# Designing a minibinder for PTS glucose transporter subunit IIA

The target is PTS glucose transporter subunit IIA from Actinomycetes.

Target sequence: MKSREARLTTDIVAPLAGTVVALADVPDPVFADAVVGPGLAIEPDPPDETLGAVRVVVVAPCPGRMISVYPHAVVISMDADRAVLVHLGVDTEDLATACFDVAVVEGQEVVAGQPLLAWSPECVRQAGRSAICPVVALQAEDDDLVPVVEPGDRVTEGQRLLAWR

Starting binder: SLEERIEELRKLVEMIYERLPDEVIEGVERFVGERTGKEDLLELVDEIDTDEELERLPQLIYKGIFRGFMEYWEERRRR

Backbone model:
């Protein structure tokens, strides 16, 4: 851990409310086998008593610069060597105009908890896709992440998930 | 220091070459090469001299990684 003493540990917070799922349980082997990087996932809450019309705001899980912005996925660069991916659902690229509304652009600076987009997890589920949302520390070493939550825990928007040392 | 931050980026690039599928790596090299004139990511890291370069290159690399994964996911779904 040669340079860790000077590097700021930064929290990754929940971009939406739901239940923590182990990354290994995401139904896409690129996420499940940590090829993209280590992290965890969040299964959004099921619809309360409304169908299809419920939009969920997704917030920035960390401070930084938006370096990729798609309706279903964003990448935020925290600094020179740390970036976080939030992917909304699995296999959701072709649902972009139906289920998602983006509120940010590439190059934009954001703070943790800042709204990035709104989406309907139920819209995704009704299309037959998983609404699980991987939250991934891109290409991080496993021992640089300190989990604050465990699979099965319920989290709310902005709650600490991981500390990235 | 600038030198310590460059070393962290070098480790990132080494991990990319060691861990990512070849198709993703090729996409990263293509994306970065189109914007910098060089596809060799380690060479680009070795050439960093300024804080501005250190700020810009990692962002290009991370964007390239995600673009490479997007293409990789599309290819696998088409079968």
């Amino acid at each position: 851990m040669k340079s860790r003493e000077a590097r700021l540990t930064t929290d990754i917070v929940a971009p939406l409310a739901g239940t923590v799922v182990a990354l290994a349980d995401v139904p896409d082997p690129v996420f499940a086998d940590a090829v993209v990087g280590p992290g965890l996932a969040i299964e959004p809450d099921p619809p309360d008593e409304t169908l299809g019309a419920v939009r969920v705001v997704v917030v920035a899980p960390c401070p930084g610069r938006m370096i990729s912005v798609y309706p279903h996925a964003v990448v935020i660069s925290m600094d020179a060597d740390r970036a976080v991916l939030v992917h909304l659902g699995v296999d959701t690229e072709d649902l972009a105009t139906a289920c998602f509304d983006v509120a940010v652009v590439e190059g934009q600076e954001v703070v943790a908890g800042q709204p990035l987009l709104a989406w309907s997890p139920e819209c995704v589920r009704q299309a037959g896709r998983s609404a699980i949302c991987p939250v991934v520390a891109l290409q991080a070493e496993d021992d640089d992440l300190v989990p604050v939550v465990e699979p099965g825990d319920r989290v709310t928007e902005g709650q600490r998930l991981l500390a990235w040392r | 220091s600038l030198e310590e931050r460059i070393e962290e980026l070098r480790k990132l690039v080494e991990m990319i070459y060691e861990r990512l599928p070849d198709e993703v790596i090729e996409g990263v090299e293509r994306f970065v090469g189109e914007r910098t004139g060089k596809e060799d990511l380690l060479e680009l890291v070795d050439e960093i001299d300024t804080d501005e370069e250190l700020e810009r290159l990692p962002q290009l690399i991370y964007k390239g990684i995600f673009r490479g994964f997007m293409e990789y996911w599309e290819e696998r779904r088409r079968r």

Every structure and effect on binding described here is computed rather than measured.

## Design 1

Problem: The starting binder is the first template, meaning the best design so far. Its Lys63, on helix 4, forms a salt bridge with target Glu106. What does Lys63Tyr do?

Solution: The modelled interaction gets much weaker, and the template stays. No reliable bound structure emerges, but a neutral ring cannot maintain the charge pair, which may explain the loss.

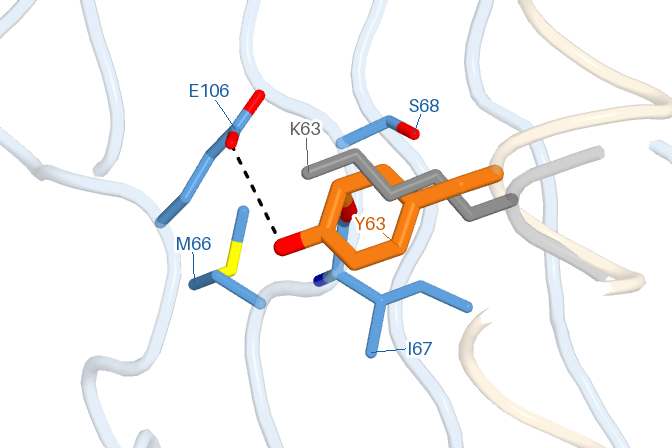
Binder Lys63Tyr beside target Ile67, Ser68 and Glu106, with the old side chain gray, the new one orange and target residues blue. Only one of the repeated predictions is pictured each time, with dashes for its possible hydrogen bonds; the discussion ignores those that don't recur across predictions.

## Design 2

Problem: Binder Tyr62, on helix 4, touches target Ile67, Asp81, Arg82, Ala83 and Leu138 and hydrogen-bonds to the Asp81 backbone. How does Tyr62His fare?

Solution: The predicted effect is negative, so tyrosine remains. Histidine's placement is uncertain; it may be too polar for this partly hydrophobic patch.

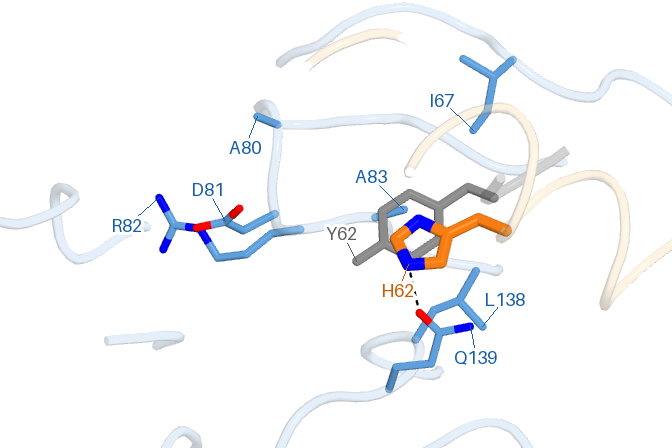
Binder Tyr62His among target Ile67, Asp81, Arg82, Ala83 and Leu138.

## Design 3

Problem: On binder helix 1, Glu8 hydrogen-bonds to target Ser3, pairs with Arg4 and lies against the like-charged Asp81. What follows from Glu8Trp?

Solution: The mutation is expected to reduce affinity and is dropped. Its contacts cannot be assigned reliably, but a bulky aromatic ring plausibly suits these charged surroundings poorly.

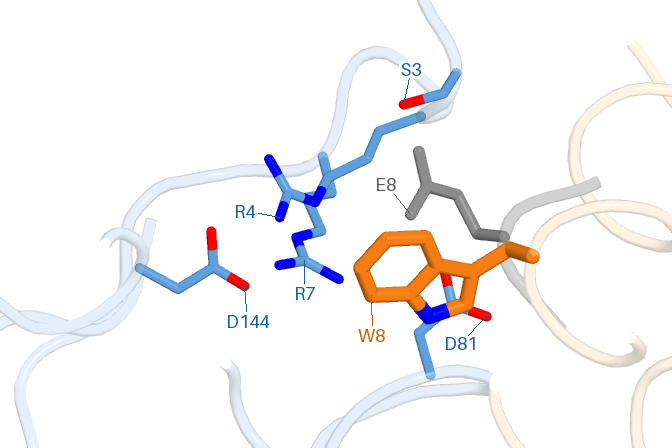
Binder Glu8Trp near target Ser3, Arg4, Arg7 and Asp81.

## Design 4

Problem: Binder Pro58, in helix 4, rests against target Ala80. What happens with Pro58Leu?

Solution: Predicted affinity falls sharply, and the template is unchanged. The complex cannot be modelled with confidence; possibly there is too little room here for leucine.

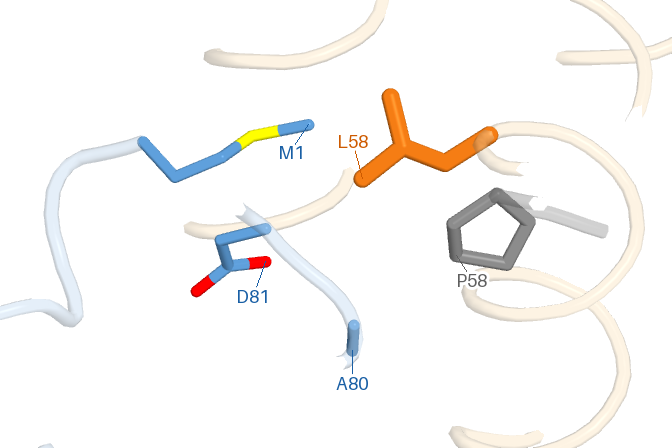
Binder Pro58Leu beside target Ala80 and Asp81.

## Design 5

Problem: Binder Trp73, on helix 4, covers target Val30, Phe31 and Val36. How does Trp73Tyr compare?

Solution: The predicted effect is strongly negative, so tryptophan stays. The new arrangement is uncertain, but a smaller ring with a hydroxyl probably covers this hydrophobic patch less well.

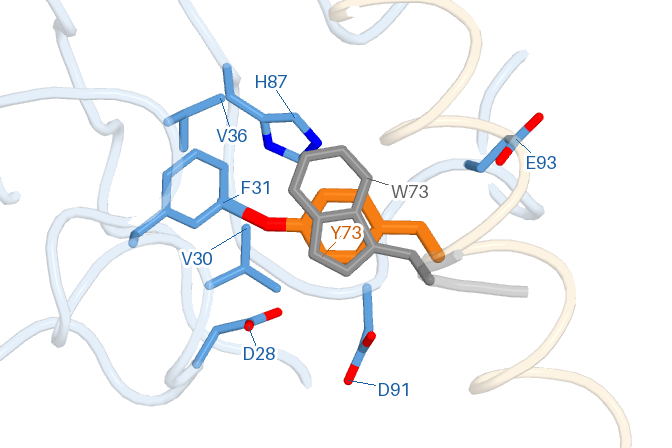
Binder Trp73Tyr with target Val30, Phe31 and Val36.

## Design 6

Problem: Arg19, on binder helix 1, makes a salt bridge with target Glu141. What is the effect of Arg19Tyr?

Solution: A large loss of affinity is expected, and the mutation is discarded. No dependable binding geometry results. Removing a positive partner for the target's carboxylate is a likely cause.

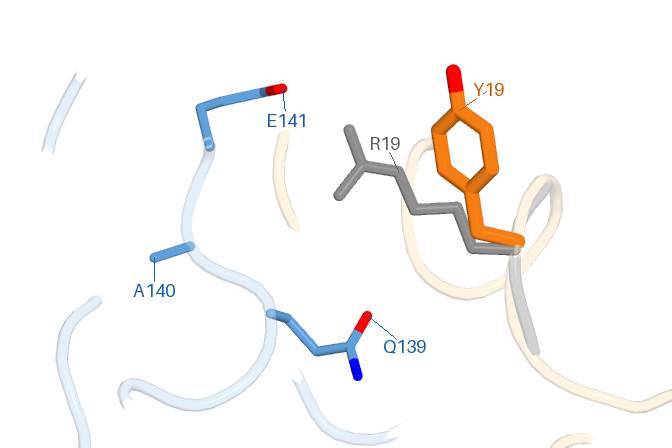
Binder Arg19Tyr, superimposed on the template's pose, near target Gln139, Ala140 and Glu141.

## Design 7

Problem: On binder helix 4, Leu54 has no consistent target contact, Lys63 pairs with target Glu106, Arg67 grazes target Tyr70, and Arg76 brushes target Asp28, Pro29 and Val30. What do Leu54Ala, Lys63His, Arg67Met and Arg76Gln do together?

Solution: The modelled interaction becomes far weaker, and none is kept. With no trustworthy structure, the blame cannot be divided, although losing Lys63's charge would fit design 1.

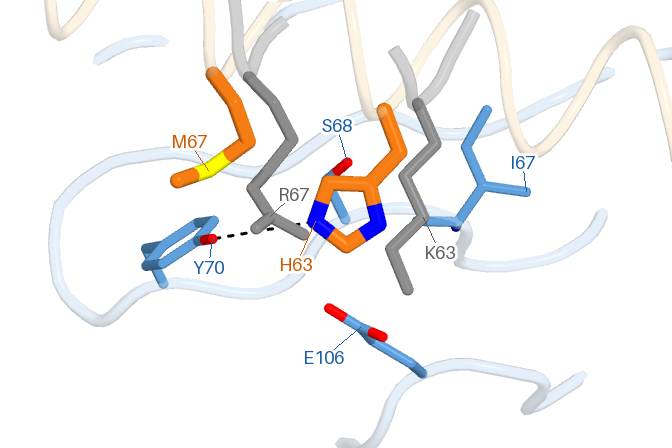
Binder Lys63His and Arg67Met near target Ile67, Ser68, Tyr70 and Glu106.

## Design 8

Problem: Binder Met15, on helix 1, lies against target Glu141. What does Met15Arg change?

Solution: The modelled interaction gets much stronger, making this the new template. Arg15 still touches target Glu141, and adds a salt bridge to it and a hydrogen bond to the target's Gln139 backbone. A long, positive side chain probably complements this acidic spot better than methionine. Elsewhere, binder Phe66 reaches target His87 and binder Met70 reaches target Glu93, while binder Tyr62 leaves target Ile67.

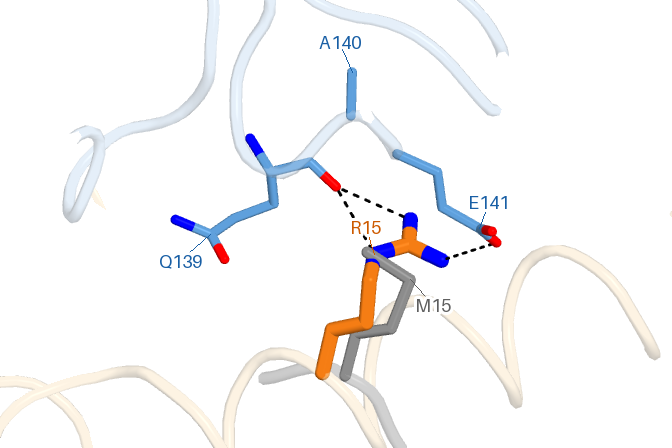
Binder Met15Arg beside target Gln139, Ala140 and Glu141.

## Design 9

Problem: Near the end of binder helix 4, Arg77 forms salt bridges with target Asp91 and Glu93. How does Arg77Ala fare?

Solution: Predicted affinity is about the same, and the template keeps arginine. Alanine makes no lasting contact, and binder Phe66 leaves target His87. However, binder Arg76 picks up a salt bridge with target Asp91, which may compensate.

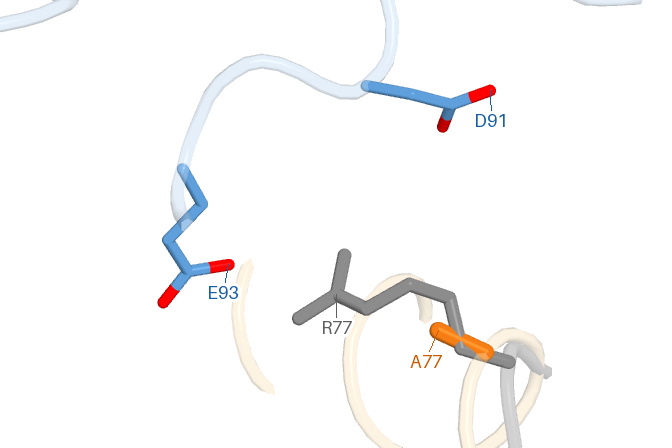
Binder Arg77Ala with target Asp91 and Glu93.

## Design 10

Problem: Binder Arg67, on helix 4, makes glancing contact with target Tyr70. What comes of the charge reversal Arg67Glu?

Solution: It is expected to enhance affinity and joins the template. Glu67 hydrogen-bonds to target Tyr70, suggesting that a carboxylate suits that ring's hydroxyl. Binder Lys63 also gains a hydrogen bond to the target's Ile67 backbone, and binder Met70 meets target His72, though binder Phe66 loses target His87.

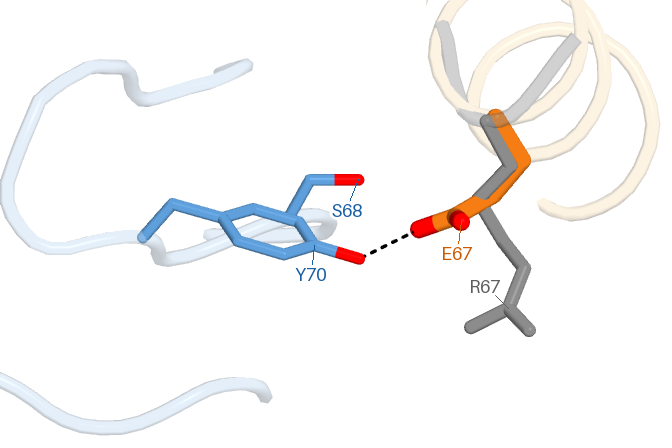
Binder Arg67Glu beside target Ser68 and Tyr70.

## Design 11

Problem: Gln59, on binder helix 4, touches target Ile67 and Ser77. What does Gln59Glu do?

Solution: The predicted effect is neutral, so the template stands. Glu59 retains both contacts and adds a salt bridge to target Arg65 and a hydrogen bond to target Ser77. Binder Lys63 loses its hydrogen bond to the target backbone, perhaps offsetting these gains.

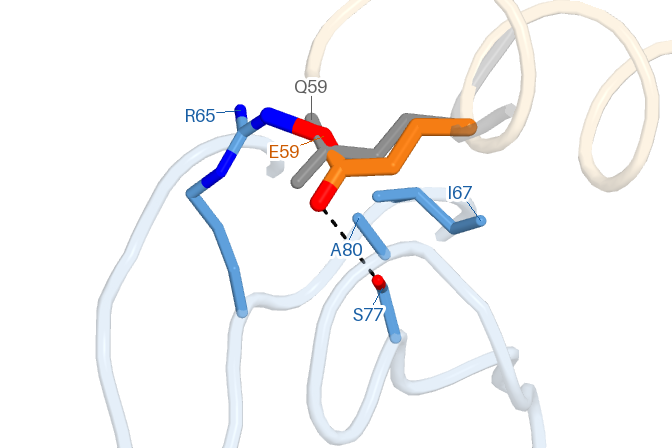
Binder Gln59Glu among target Arg65, Ile67 and Ser77.

## Design 12

Problem: On binder helix 1, Glu3 has no regular target partner, while Arg15 engages target Gln139 and Glu141. Binder loop residue Leu20 touches target Val35 and Gln139, and Arg76 on helix 4 pairs with target Asp28. What happens with Glu3Phe, Arg15Ala, Leu20His and Arg76Asn?

Solution: The combination is expected to reduce affinity greatly and is set aside. No convincing complex is modelled. Given design 8, losing Arg15 probably contributes, but no mutation is isolated here.

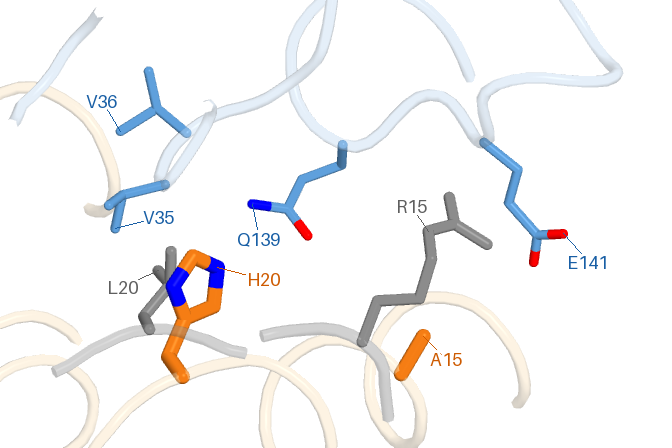
Binder Leu20His and Arg15Ala near target Val35, Val36, Gln139 and Glu141.

## Design 13

Problem: Binder Met70, on helix 4, sits against target Tyr70, His72 and Glu93. How does Met70Glu compare?

Solution: The modelled interaction gets weaker, so methionine stays. Glu70 hydrogen-bonds to target His72 but brings negative charge close to target Glu93. Repulsion and lost nonpolar packing likely outweigh the new bond.

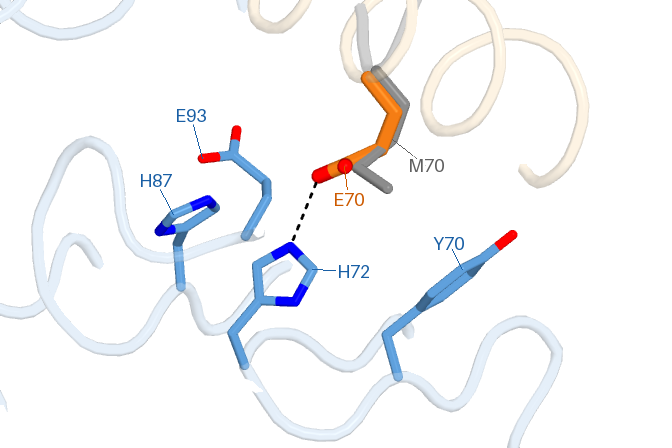
Binder Met70Glu with target Tyr70, His72 and Glu93.

## Design 14

Problem: In the current template, Glu8 on helix 1 leans against target Arg4. What is the effect of Glu8Arg?

Solution: Expected affinity is essentially unchanged, as is the template. Arg8 forms a salt bridge with target Asp81, apparently trading one partner for another of similar value. Binder Leu54 gains contact with target Ala80, while binder Gln59 loses target Ser77.

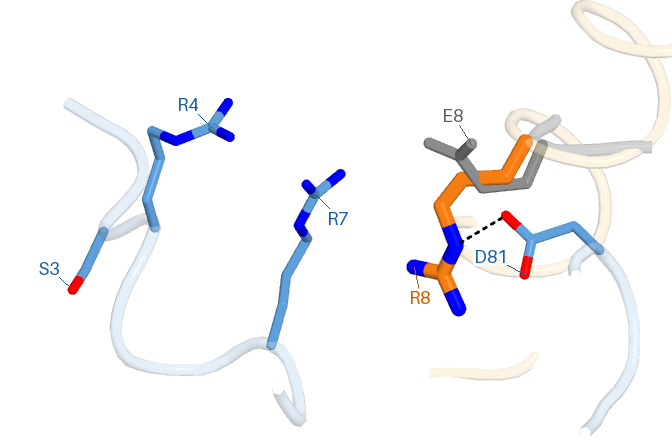
Binder Glu8Arg near target Arg4, Arg7 and Asp81.

## Design 15

Problem: Binder Glu8 touches target Arg4. On binder helix 4, Pro58 meets target Ala80, Gln59 meets target Ile67 and Ser77, and Tyr62 contacts target Asp81, Arg82, Ala83 and Leu138. What do Glu8Arg, Pro58Gly, Gln59Glu and Tyr62Leu do together?

Solution: The predicted effect is positive, and all four enter the template. Arg8 pairs with target Asp81 despite lying near target Arg7, and Glu59 pairs with target Arg65. Gly58 hardly reaches target Ala80, which binder Leu54 now contacts. Leu62 still rests on target Asp81, Arg82 and Ala83, without tyrosine's backbone hydrogen bond or Leu138 contact.

Glu8Arg and Gln59Glu are each neutral alone. Smaller residues at 58 and 62 may let those charge pairs settle better, but no single mutation can take the credit.

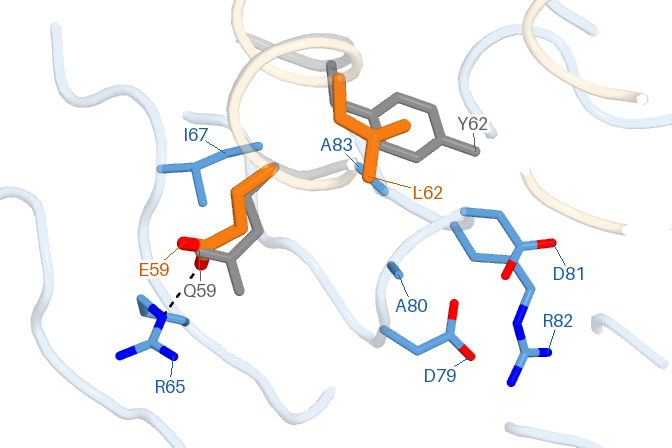
Binder Tyr62Leu and Gln59Glu among target Arg65, Ile67, Asp81, Arg82 and Ala83.

## Design 16

Problem: Binder Leu12, on helix 1, touches target Asp81, while Ile16 on that helix and Asp40 in a loop lack stable target contacts. Binder Trp73 hydrogen-bonds to target Asp28 and covers Val30, Phe31, Val36 and His87. What follows from Leu12Phe, Ile16Leu, Asp40Pro and Trp73Phe?

Solution: The modelled interaction weakens, and the template is retained. Phe12 and Leu16 gain contact with target Gln139, and Pro40 still has no partner. Phe73 keeps only target Val30 and Phe31, and salt bridges from binder Arg8 to target Asp81 and binder Arg76 to target Asp91 disappear. The smaller ring at 73 is a plausible contributor, consistent with design 5, though the other mutations may matter too.

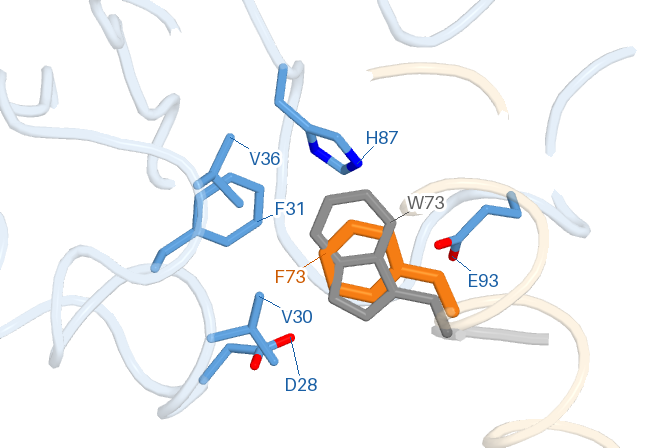
Binder Trp73Phe with target Asp28, Val30, Phe31, Val36 and His87.

## What does this target want from a binder?

Design 15 is the best overall, with a modelled interaction much stronger than the starting binder's. It carries Glu8Arg, Met15Arg, Pro58Gly, Gln59Glu, Tyr62Leu and Arg67Glu.

Final binder: SLEERIERLRKLVERIYERLPDEVIEGVERFVGERTGKEDLLELVDEIDTDEELERLGELILKGIFEGFMEYWEERRRR

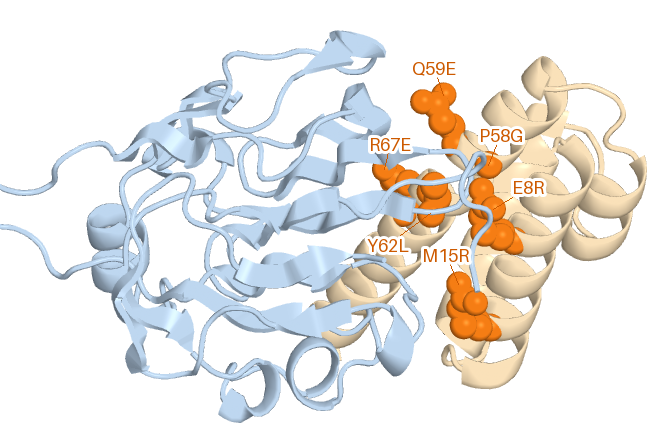
The whole final complex, with the target pale blue, the binder pale orange and side chains that differ from the start as orange spheres.

The predictions favor a hydrophobic face on binder helix 4, with tryptophan at 73 over target Val30, Phe31 and Val36, and methionine at 70 against target Tyr70 and His72. Binder Phe66 covers a patch including target Ala73, Val75 and Leu85, and binder Phe69 and Tyr72 meet target Val30, although no design varies these three.

Around that face, they favor matched polar partners: arginines at 15 and 19 for target Glu141, lysine at 63 for target Glu106, and glutamate at 67 for target Tyr70. Binder Arg8, Gly58, Glu59 and Leu62 are favored as a group, while Arg77 appears dispensable.

The predictions disfavor aromatic replacements at binder positions 8, 19 and 63, leucine at 58, histidine at 62, negative charge at 70 and a smaller ring at 73. An added salt bridge or hydrogen bond does not always raise predicted affinity, so each is best weighed against the contacts lost around it.